Editing a minibinder against an HPt domain-containing protein from Paracoccaceae

Target sequence: MIRQPFNDISPDEADADLSQALGLAQAMFVELIVERIMAFEAYRKLASLSDQPQLEMAKIADIAHKISGVGATLGFGKAGALAAELDRAISDNPARLANPDYLKQVVDPRLEALLDELESLLDA

Starting binder: DEFKEEIKKIAEKFEKMAISLIKKNDLSKEDYIKLLISFYKALKAFAKKHNYPVSTKELIRLVRSVMKELRDDKEDTKEEKKFFKKIKKLQ

Co-folded model of the target and the binder:
Amino acid sequence: MIRQPFNDISPDEADADLSQALGLAQAMFVELIVERIMAFEAYRKLASLSDQPQLEMAKIADIAHKISGVGATLGFGKAGALAAELDRAISDNPARLANPDYLKQVVDPRLEALLDELESLLDA
Amino acid sequence: DEFKEEIKKIAEKFEKMAISLIKKNDLSKEDYIKLLISFYKALKAFAKKHNYPVSTKELIRLVRSVMKELRDDKEDTKEEKKFFKKIKKLQ
């Protein structure tokens, strides 16, 4: 039997309280998904209309960073991993954000993958 | 299909209205995002009021599809870039 630290450590009422708290955090994560999808789409559109797309891309990276920070812990590991890939593509390559080919070939596919995963979590 | 086409037309009208407000300096880039979220909420309320059975996933998928079509339309993109360029000049 394989045991996870949080789910299997305490067999008493504290274990039930932890499970309830985790469930509430998961519900909040899902509740934010719509707002985050809309923000991603909006910032991507604004970046396409901007002389300085790096500003909008930084906003995209900020949202992705928040998802990656909690995704695995809350049981949304695929979303967290995809968000981390998107964040790194933007945050680690600031000079490349001025290059439309980089945005189209590297950033956009990573954003699409994350958006597809976030969408899949709605009403599952 | 008729609901999907109606939502597409509403989304296109919304996008054109938002761009028009940006032209008038009545809408900031930050407010555009809030307006897009408000549009989604209004669309969800519209579907519920008319008892149209659409899930959150389906509605988001539809909105993403509209955004993709607007992004892939090079003629719309050129018009939008011309608009923002004019706005930049007036400032």
């Amino acid at each position: 039997m394989i045991r996870q630290p949080f789910n299997d450590i305490s067999p008493d009422e504290a274990d039930a309280d932890l499970s309830q708290a985790l469930g509430l955090a998961q519900a909040m994560f899902v509740e934010l998904i719509v707002e985050r999808i809309m923000a991603f789409e909006a910032y991507r559109k604004l970046a396409s209309l901007s002389d300085q797309p790096q500003l909008e891309m930084a906003k995209i990276a900020d949202i992705a960073h928040k998802i990656s920070g909690v995704g695995a812990t809350l049981g949304f590991g695929k979303a967290g991993a995809l968000a981390a890939e998107l964040d790194r593509a933007i945050s680690d390559n600031p000079a490349r954000l001025a290059n439309p080919d980089y945005l189209k070939q590297v950033v956009d596919p990573r954003l699409e993958a994350l958006l597809d995963e976030l969408e899949s979590l709605l009403d599952a | 299909d008729e609901f999907k086409e109606e939502i597409k037309k509403i989304a296109e009208k919304f996008e054109k209205m938002a761009i028009s407000l940006i032209k008038k300096n009545d809408l900031s880039k930050e407010d555009y995002i809030k307006l897009l979220i408000s549009f989604y909420k209004a669309l969800k309320a519209f579907a519920k009021k008319h008892n149209y059975p659409v899930s959150t996933k389906e509605l988001i998928r539809l909105v993403r599809s509209v955004m993709k079509e607007l992004r892939d339309d090079k003629e719309d993109t050129k018009e939008e870039k011309k608009f923002f360029k004019k706005i930049k000049k007036l400032q």

Every structure and every effect on binding described here is a computer prediction rather than a measurement.

Is p.Arg64Asn in the starting binder bad news for binding?

Result: Yes, predicted binding suffers badly, and the starting design remains the incumbent. From the binder's third helix, Arg64 forms salt bridges with the target's Glu41, Glu112, Asp116 and Glu119, lies against Ile37 and hydrogen-bonds to the Leu115 backbone. With asparagine, no reliable bound arrangement emerges, probably because a short, neutral side chain cannot serve this acidic cluster.

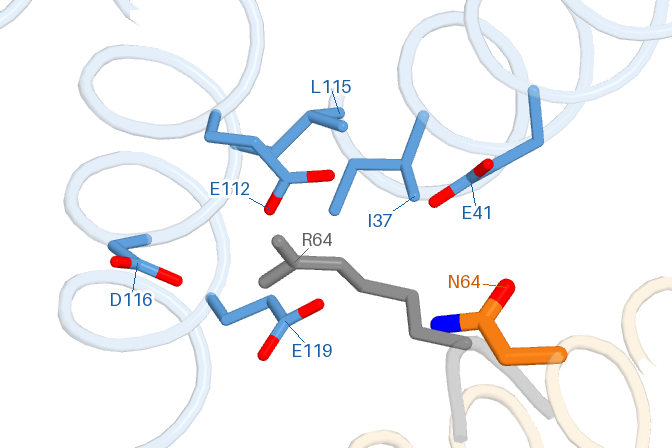
Position 64 with p.Arg64Asn near target Glu41, Glu112, Asp116 and Glu119, with the old side chain gray, the new one orange and target residues blue. Only one of the repeated predictions is pictured each time, with dashes for its possible hydrogen bonds; the text goes by what most predictions agree on, which may be fewer bonds.

What is the expected effect of p.Lys29Ala with p.Arg61Lys?

Result: They are expected to enhance binding greatly, and both enter the incumbent. In the second helix, Lys29 touches the target's Leu46 and pairs with Glu56, whereas alanine rests on Tyr43. In the third, Lys61 preserves arginine's salt bridge to target Glu119. A smaller residue 29 may let its helix settle more snugly, but the credit cannot be divided between the edits.

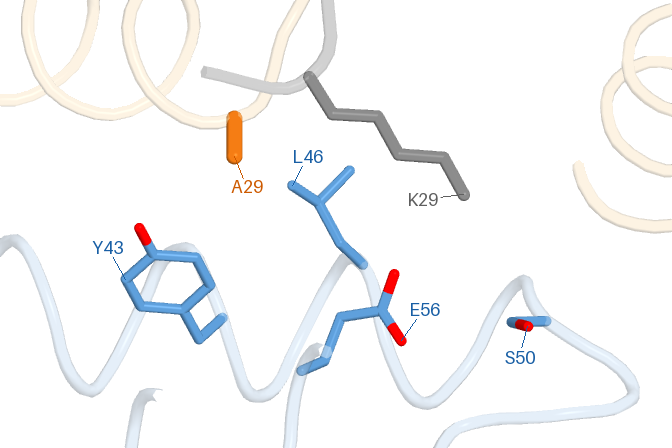
The p.Lys29Ala edit with target Tyr43, Leu46 and Glu56.

Would p.Ser55Gly with p.Ile60Leu make a stronger or weaker binder?

Result: Much weaker, by prediction, so the incumbent stands. Loop residue 55 only grazes the target's Asp123 either way, and Leu60, in the third helix, meets the same target Val34, Ile37 and Leu122 as isoleucine. Binder Arg64 loses its backbone hydrogen bond and sits near the target's similarly charged Arg44. Glycine may loosen the loop, or leucine's different branching may fit poorly.

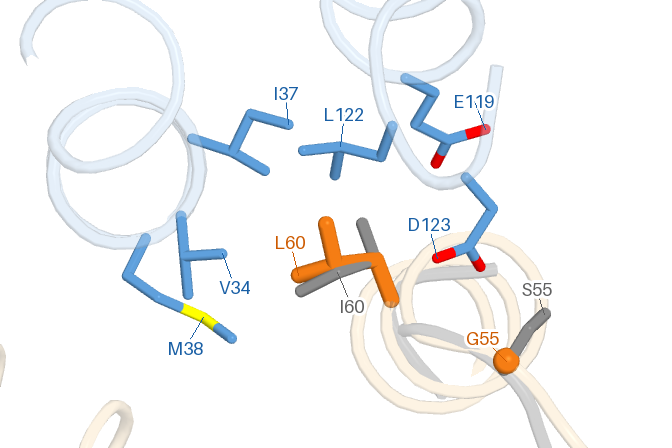
The p.Ile60Leu and p.Ser55Gly edits with target Val34, Ile37, Leu122 and Asp123.

Does p.Lys57Gln spell trouble for binding?

Result: No, predicted binding rises, and the edit is kept. Near the start of the third helix, Lys57 lies against the target's Glu119 and Ser120. Glutamine hydrogen-bonds to the backbone of target Glu119 and Leu122 and reaches Ala124, while binder residues 55 and 56 also gain contacts with the target's tail. A neutral amide seems well suited to this exposed backbone.

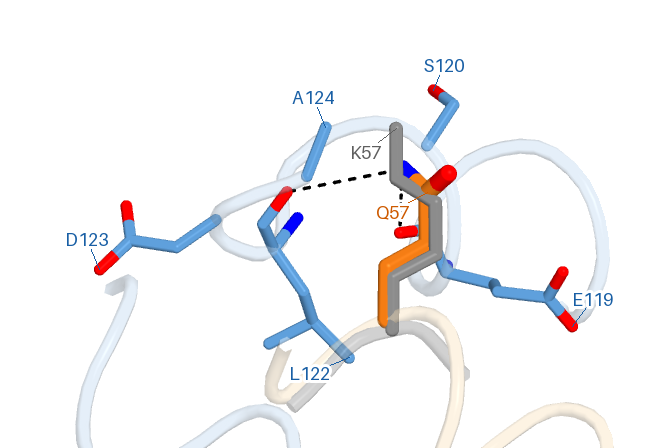
The p.Lys57Gln edit with target Glu119, Leu122, Asp123 and Ala124.

What should we expect from p.Glu15Asp?

Result: It is expected to have essentially no effect, and is not adopted. Position 15, in the first helix, has no lasting contact with the target as either acid, so shortening it probably changes little at the interface.

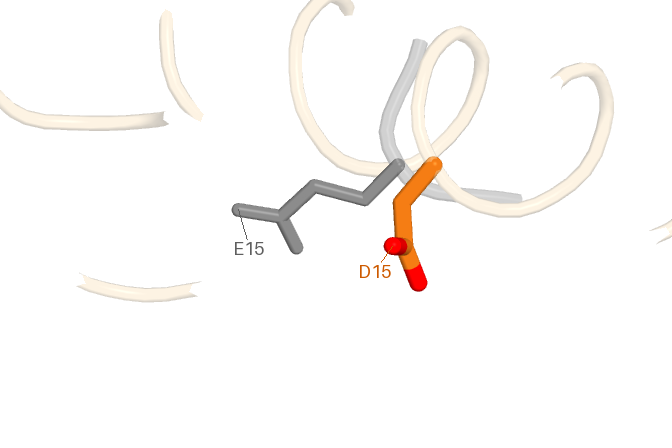
The p.Glu15Asp edit, with no target residue near enough to show.

With p.Leu36Asp and p.Tyr40Phe, would you call the binder stronger or weaker?

Result: Far weaker in the model, and both are discarded. In the second helix, Leu36 touches the target's Met38, Glu41 and Ala42; aspartate keeps only Met38. Phe40 retains tyrosine's contacts with target Val34 and Met38. A negative charge against a greasy methionine and near Glu41 is the likelier culprit, although the missing tyrosine hydroxyl could matter too.

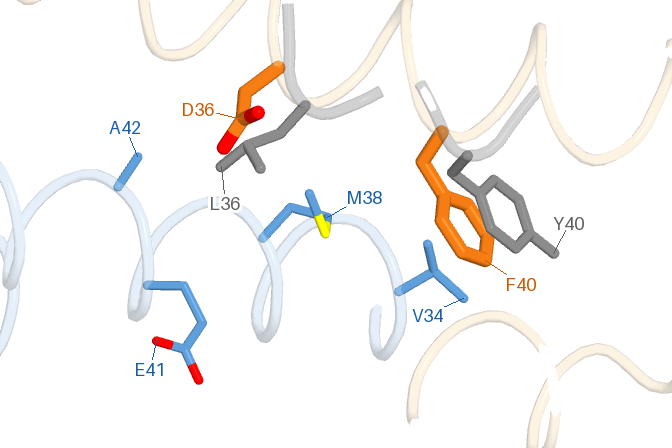
The p.Leu36Asp and p.Tyr40Phe edits with target Val34, Met38, Glu41 and Ala42.

Is p.Val63Phe bad news?

Result: Yes, modelled binding suffers, and valine stays. Val63, in the third helix, rests on the target's Met38. The ring reaches target Glu41 as well, but binder Leu36 loses its own contact there, suggesting that the extra bulk crowds a space already filled.

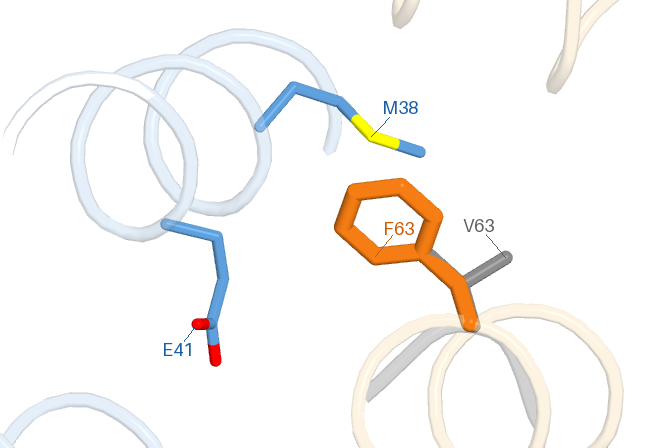
The p.Val63Phe edit with target Met38 and Glu41.

How are p.Ala29Val and p.Val63Ile expected to affect binding?

Result: They are expected to diminish it, and the incumbent is unchanged. Val29 adds the target's Leu46 to alanine's Tyr43 contact, and Ile63 still meets only Met38. Meanwhile binder Ile22, Leu27 and Tyr32 lose contact with target Leu49, Leu46 and Lys45, respectively. Either enlargement could be nudging the surfaces apart.

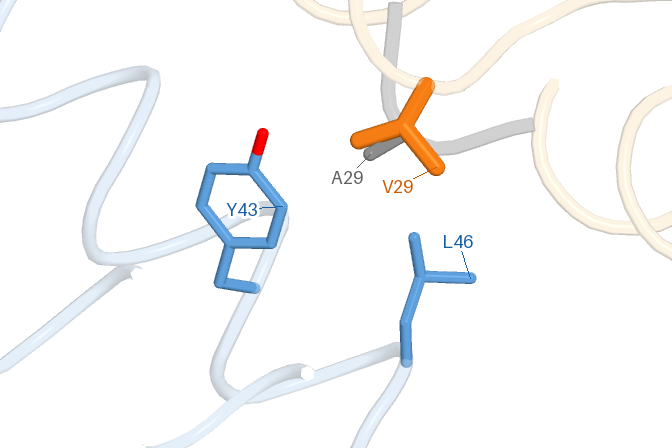
The p.Ala29Val edit with target Tyr43 and Leu46.

Stronger or weaker after p.Ile60Val and p.Arg64Pro?

Result: Predicted to be far weaker, so neither is kept. No dependable complex is found. Valine trims the side chain lying on the target's Val34, Ile37 and Leu122, while proline removes arginine's salt bridges and tends to break helices. Given the first round, losing Arg64 could be enough by itself.

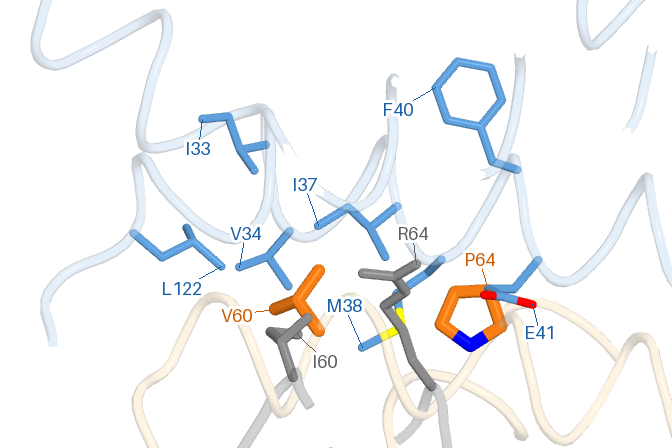
The p.Arg64Pro and p.Ile60Val variant laid onto the incumbent's pose, with target Val34, Ile37, Glu41 and Leu122.

Are p.Leu36Val and p.Ser55Ala bad news for binding?

Result: No, good news: computed binding rises, and both join the incumbent. Val36 keeps the target's Met38 but lets go of Glu41 and Ala42. Ala55 gives up serine's hydrogen bond to the target's Asp123 backbone and still touches Ala124. Binder Ile60, Arg64 and Arg71 gain packing against target Glu119, Glu41 and Lys45, respectively, though the arginines each lose a polar contact. Neither edit can claim the gain alone. Valine sheds the same contacts as Asp36 did, which hints that aspartate's difficulty was its charge.

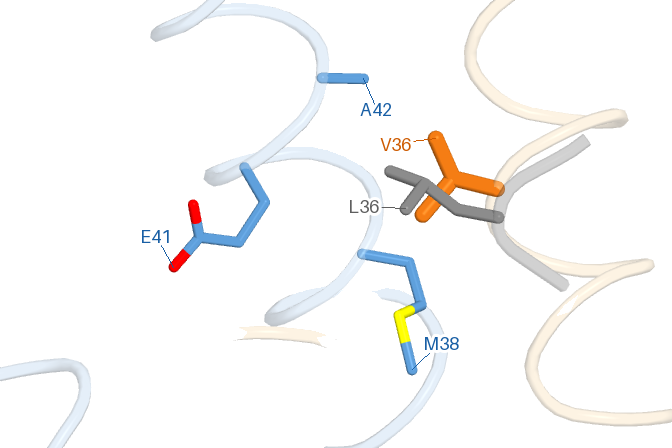
The p.Leu36Val edit with target Met38, Glu41 and Ala42.

What is the expected effect of p.Ala55Arg with p.Arg64Asn?

Result: They are expected to diminish binding sharply, and are dropped. The model cannot place the binder with confidence. Arg55 replaces a small residue beside the target's Ala124 and evidently does not make up for removing arginine from the acidic cluster. Since Asn64 does similar damage alone, this round says little about position 55.

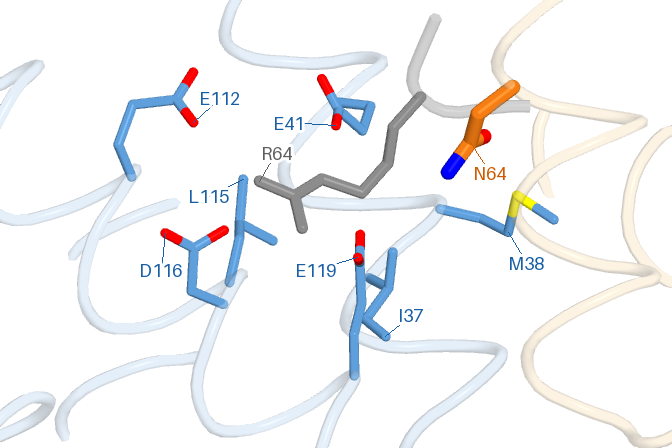
The p.Arg64Asn edit with target Glu41, Glu112, Asp116 and Glu119.

Would p.Thr77Glu with p.Ile87Tyr give a stronger or weaker binder?

Result: Neither; predicted binding is comparable to before, and the incumbent holds. Both sit in the fourth helix. Thr77 skims the target's Lys45 and Leu49, and glutamate skims Ser48 and Leu49. Ile87 has no steady partner, while tyrosine just brushes target Glu56. Such marginal contacts probably count for little.

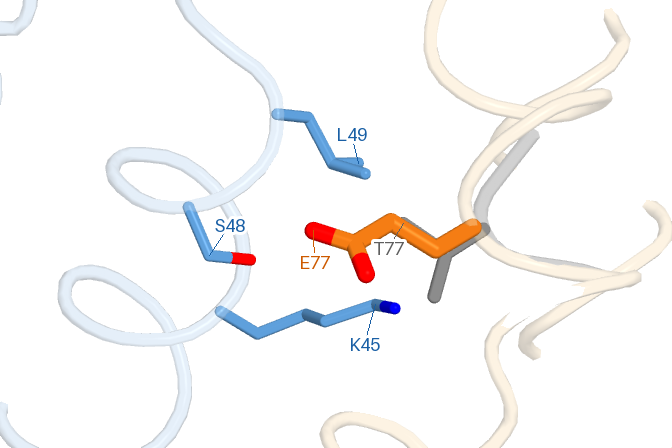
The p.Thr77Glu edit with target Lys45, Ser48 and Leu49.

Does p.Lys13Val hurt binding?

Result: Yes, predicted binding falls, and lysine is retained. This first-helix position makes no persistent target contact before or after, so contacts do not explain the drop. Valine's lower preference for helices is one possible cause.

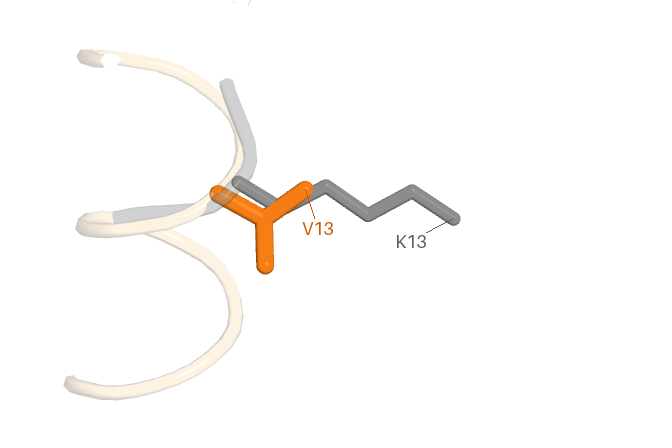
The p.Lys13Val edit, with no target residue close enough to draw.

What effect is expected from p.Val63Phe now that the incumbent carries Val36 and Ala55?

Result: It is expected to diminish binding greatly, and is again set aside. The ring once more adds the target's Glu41 to Met38. Binder Arg64 and Arg71 each regain a polar contact, but Ile22, Ile33 and Arg71 lose packing on target Leu49, Ala39 and Lys45, respectively. The smaller residue 36 apparently does not make room for phenylalanine.

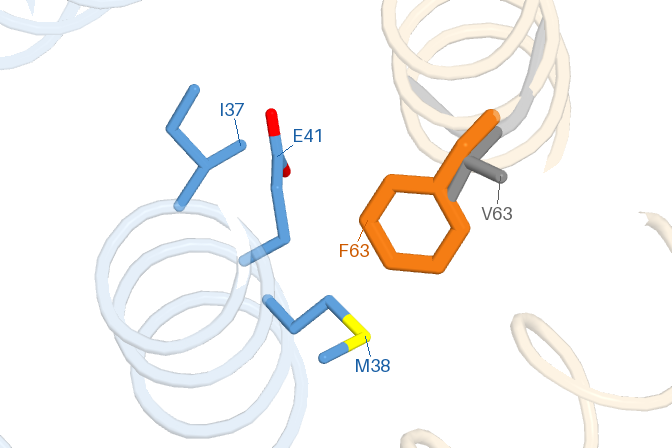
The p.Val63Phe edit with target Ile37, Met38 and Glu41.

If p.Glu15Asp and p.Ile60Val were made, would the binder be stronger or weaker?

Result: Weaker, as modelled, leaving the incumbent in place. Asp15 remains away from the target. Val60 keeps the target's Val34, Ile37 and Leu122 and trades Glu119 for Met38, while binder Phe84 and Lys88 lose contacts with target Leu46 and Gln52. Because Asp15 alone was neutral earlier, valine is the likely cause, perhaps filling this hydrophobic patch less well.

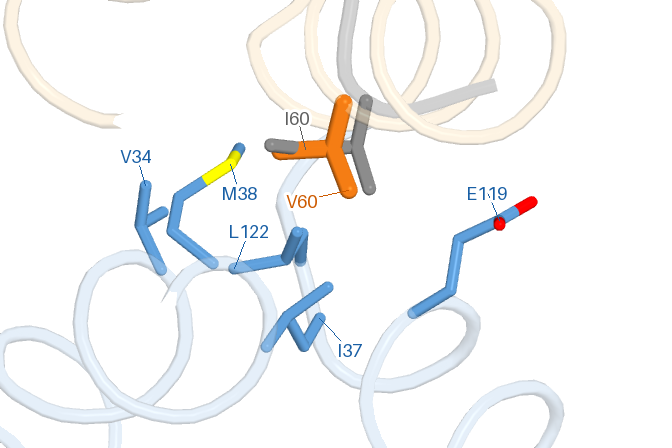
The p.Ile60Val edit with target Val34, Ile37, Met38 and Leu122.

Is the pair p.Tyr32Leu and p.Ala55Val bad news?

Result: Yes, predicted binding suffers heavily, and both are rejected. In the second helix, Tyr32 spans the target's Ala42, Lys45 and Leu46; leucine misses Ala42. Val55 touches target Ala124 just as alanine does, and binder Phe84 loses target Leu46. The broad aromatic ring may be needed, though a branched residue in the loop could share the blame.

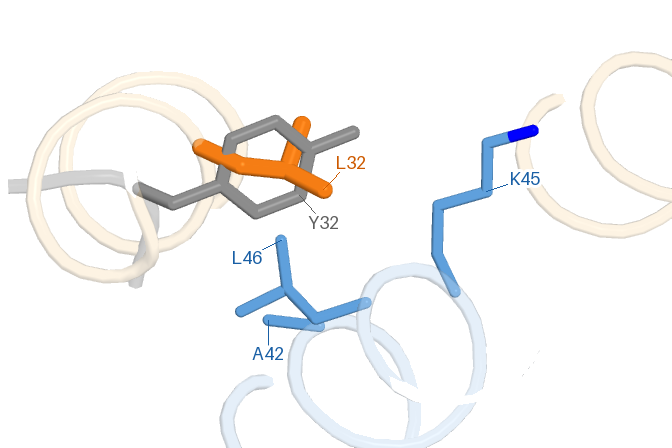
The p.Tyr32Leu edit with target Ala42, Lys45 and Leu46.

What would you expect of p.Arg71Ile with p.Lys81Arg?

Result: They are expected to diminish binding, and are not carried forward. Arg71, in the third helix, bridges to the target's Glu41 and lies along Arg44 and Lys45; isoleucine touches only Leu49. In the fourth helix, Lys81 rests on target Leu49, but arginine finds no stable partner. Losing the salt bridge may outweigh any relief from repulsion by Arg44, though the edits are not separated.

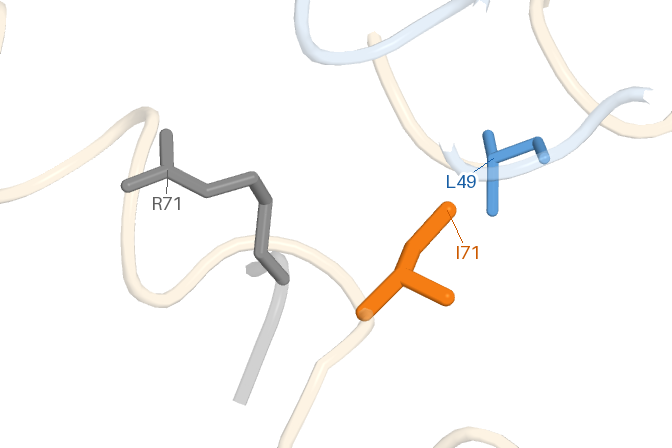
The p.Arg71Ile edit near target Leu49, with the old binder laid onto the new pose.

Does p.Ala29Trp make a stronger or weaker binder?

Result: A far weaker one is predicted, so alanine stays. Tryptophan leaves the target's Tyr43 for Leu55 and Glu56, and binder Ile22, Tyr32 and Val36 lose contact with target Leu49, Lys45 and Met38, respectively. The large ring probably props the second helix away, consistent with alanine faring best of the residues tried here.

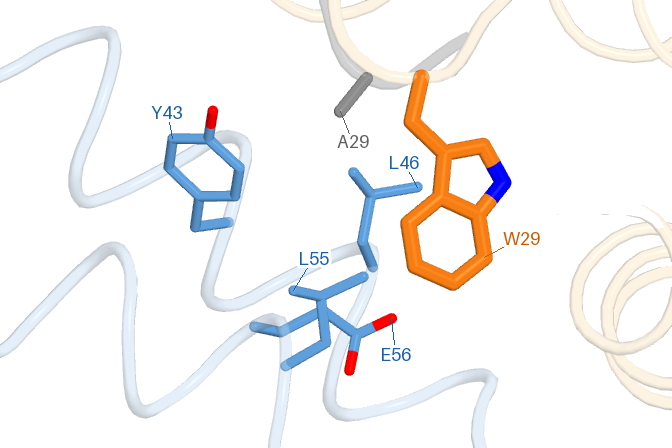
The p.Ala29Trp edit with target Tyr43, Leu46, Leu55 and Glu56.

The best design overall carries p.Lys29Ala, p.Leu36Val, p.Ser55Ala, p.Lys57Gln and p.Arg61Lys. It is predicted to bind far better than the starting design, with a confidently modelled interface.

Final binder: DEFKEEIKKIAEKFEKMAISLIKKNDLSAEDYIKLVISFYKALKAFAKKHNYPVATQELIKLVRSVMKELRDDKEDTKEEKKFFKKIKKLQ

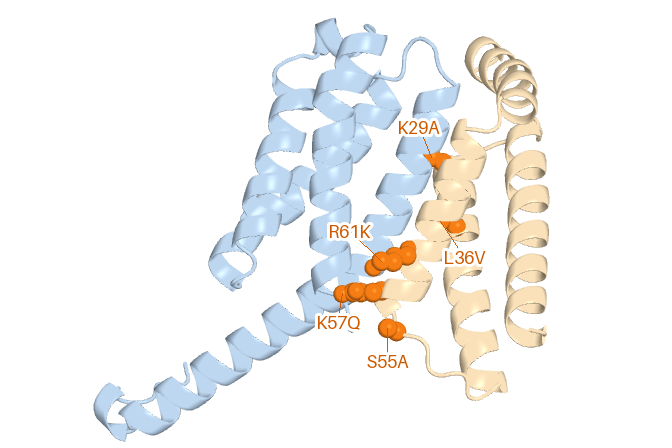
The whole final complex, with the target pale blue, the binder pale orange and side chains that differ from the start as orange spheres.

What, then, does this target want? The predictions favor, above all, a long positive side chain at binder position 64: arginine facing the target's Glu41, Glu112, Asp116 and Glu119. Binder Lys61 and Arg71 add salt bridges at the edges of that cluster. At the target's tail, the predictions favor glutamine at binder position 57 for backbone hydrogen bonds, with alanine at 55 accepted alongside.

Against the target's Val34, Ile37, Met38 and Leu122, they favor closely fitted nonpolar side chains on the binder: isoleucine at 60 and valine at 36 and 63, with Tyr40 beside them. Along the target's Ala42 to Leu46, they favor a small residue at binder position 29 and tyrosine at 32, although Tyr32 is only changed as part of a pair.

The predictions argue against replacing the binder's Arg64, adding bulk at 29 or 63, or putting valine at 13, and less directly against an acid at 36 or a reshaped side chain at 60. Here, a larger side chain that reaches more of the target often costs contacts elsewhere and lowers predicted binding.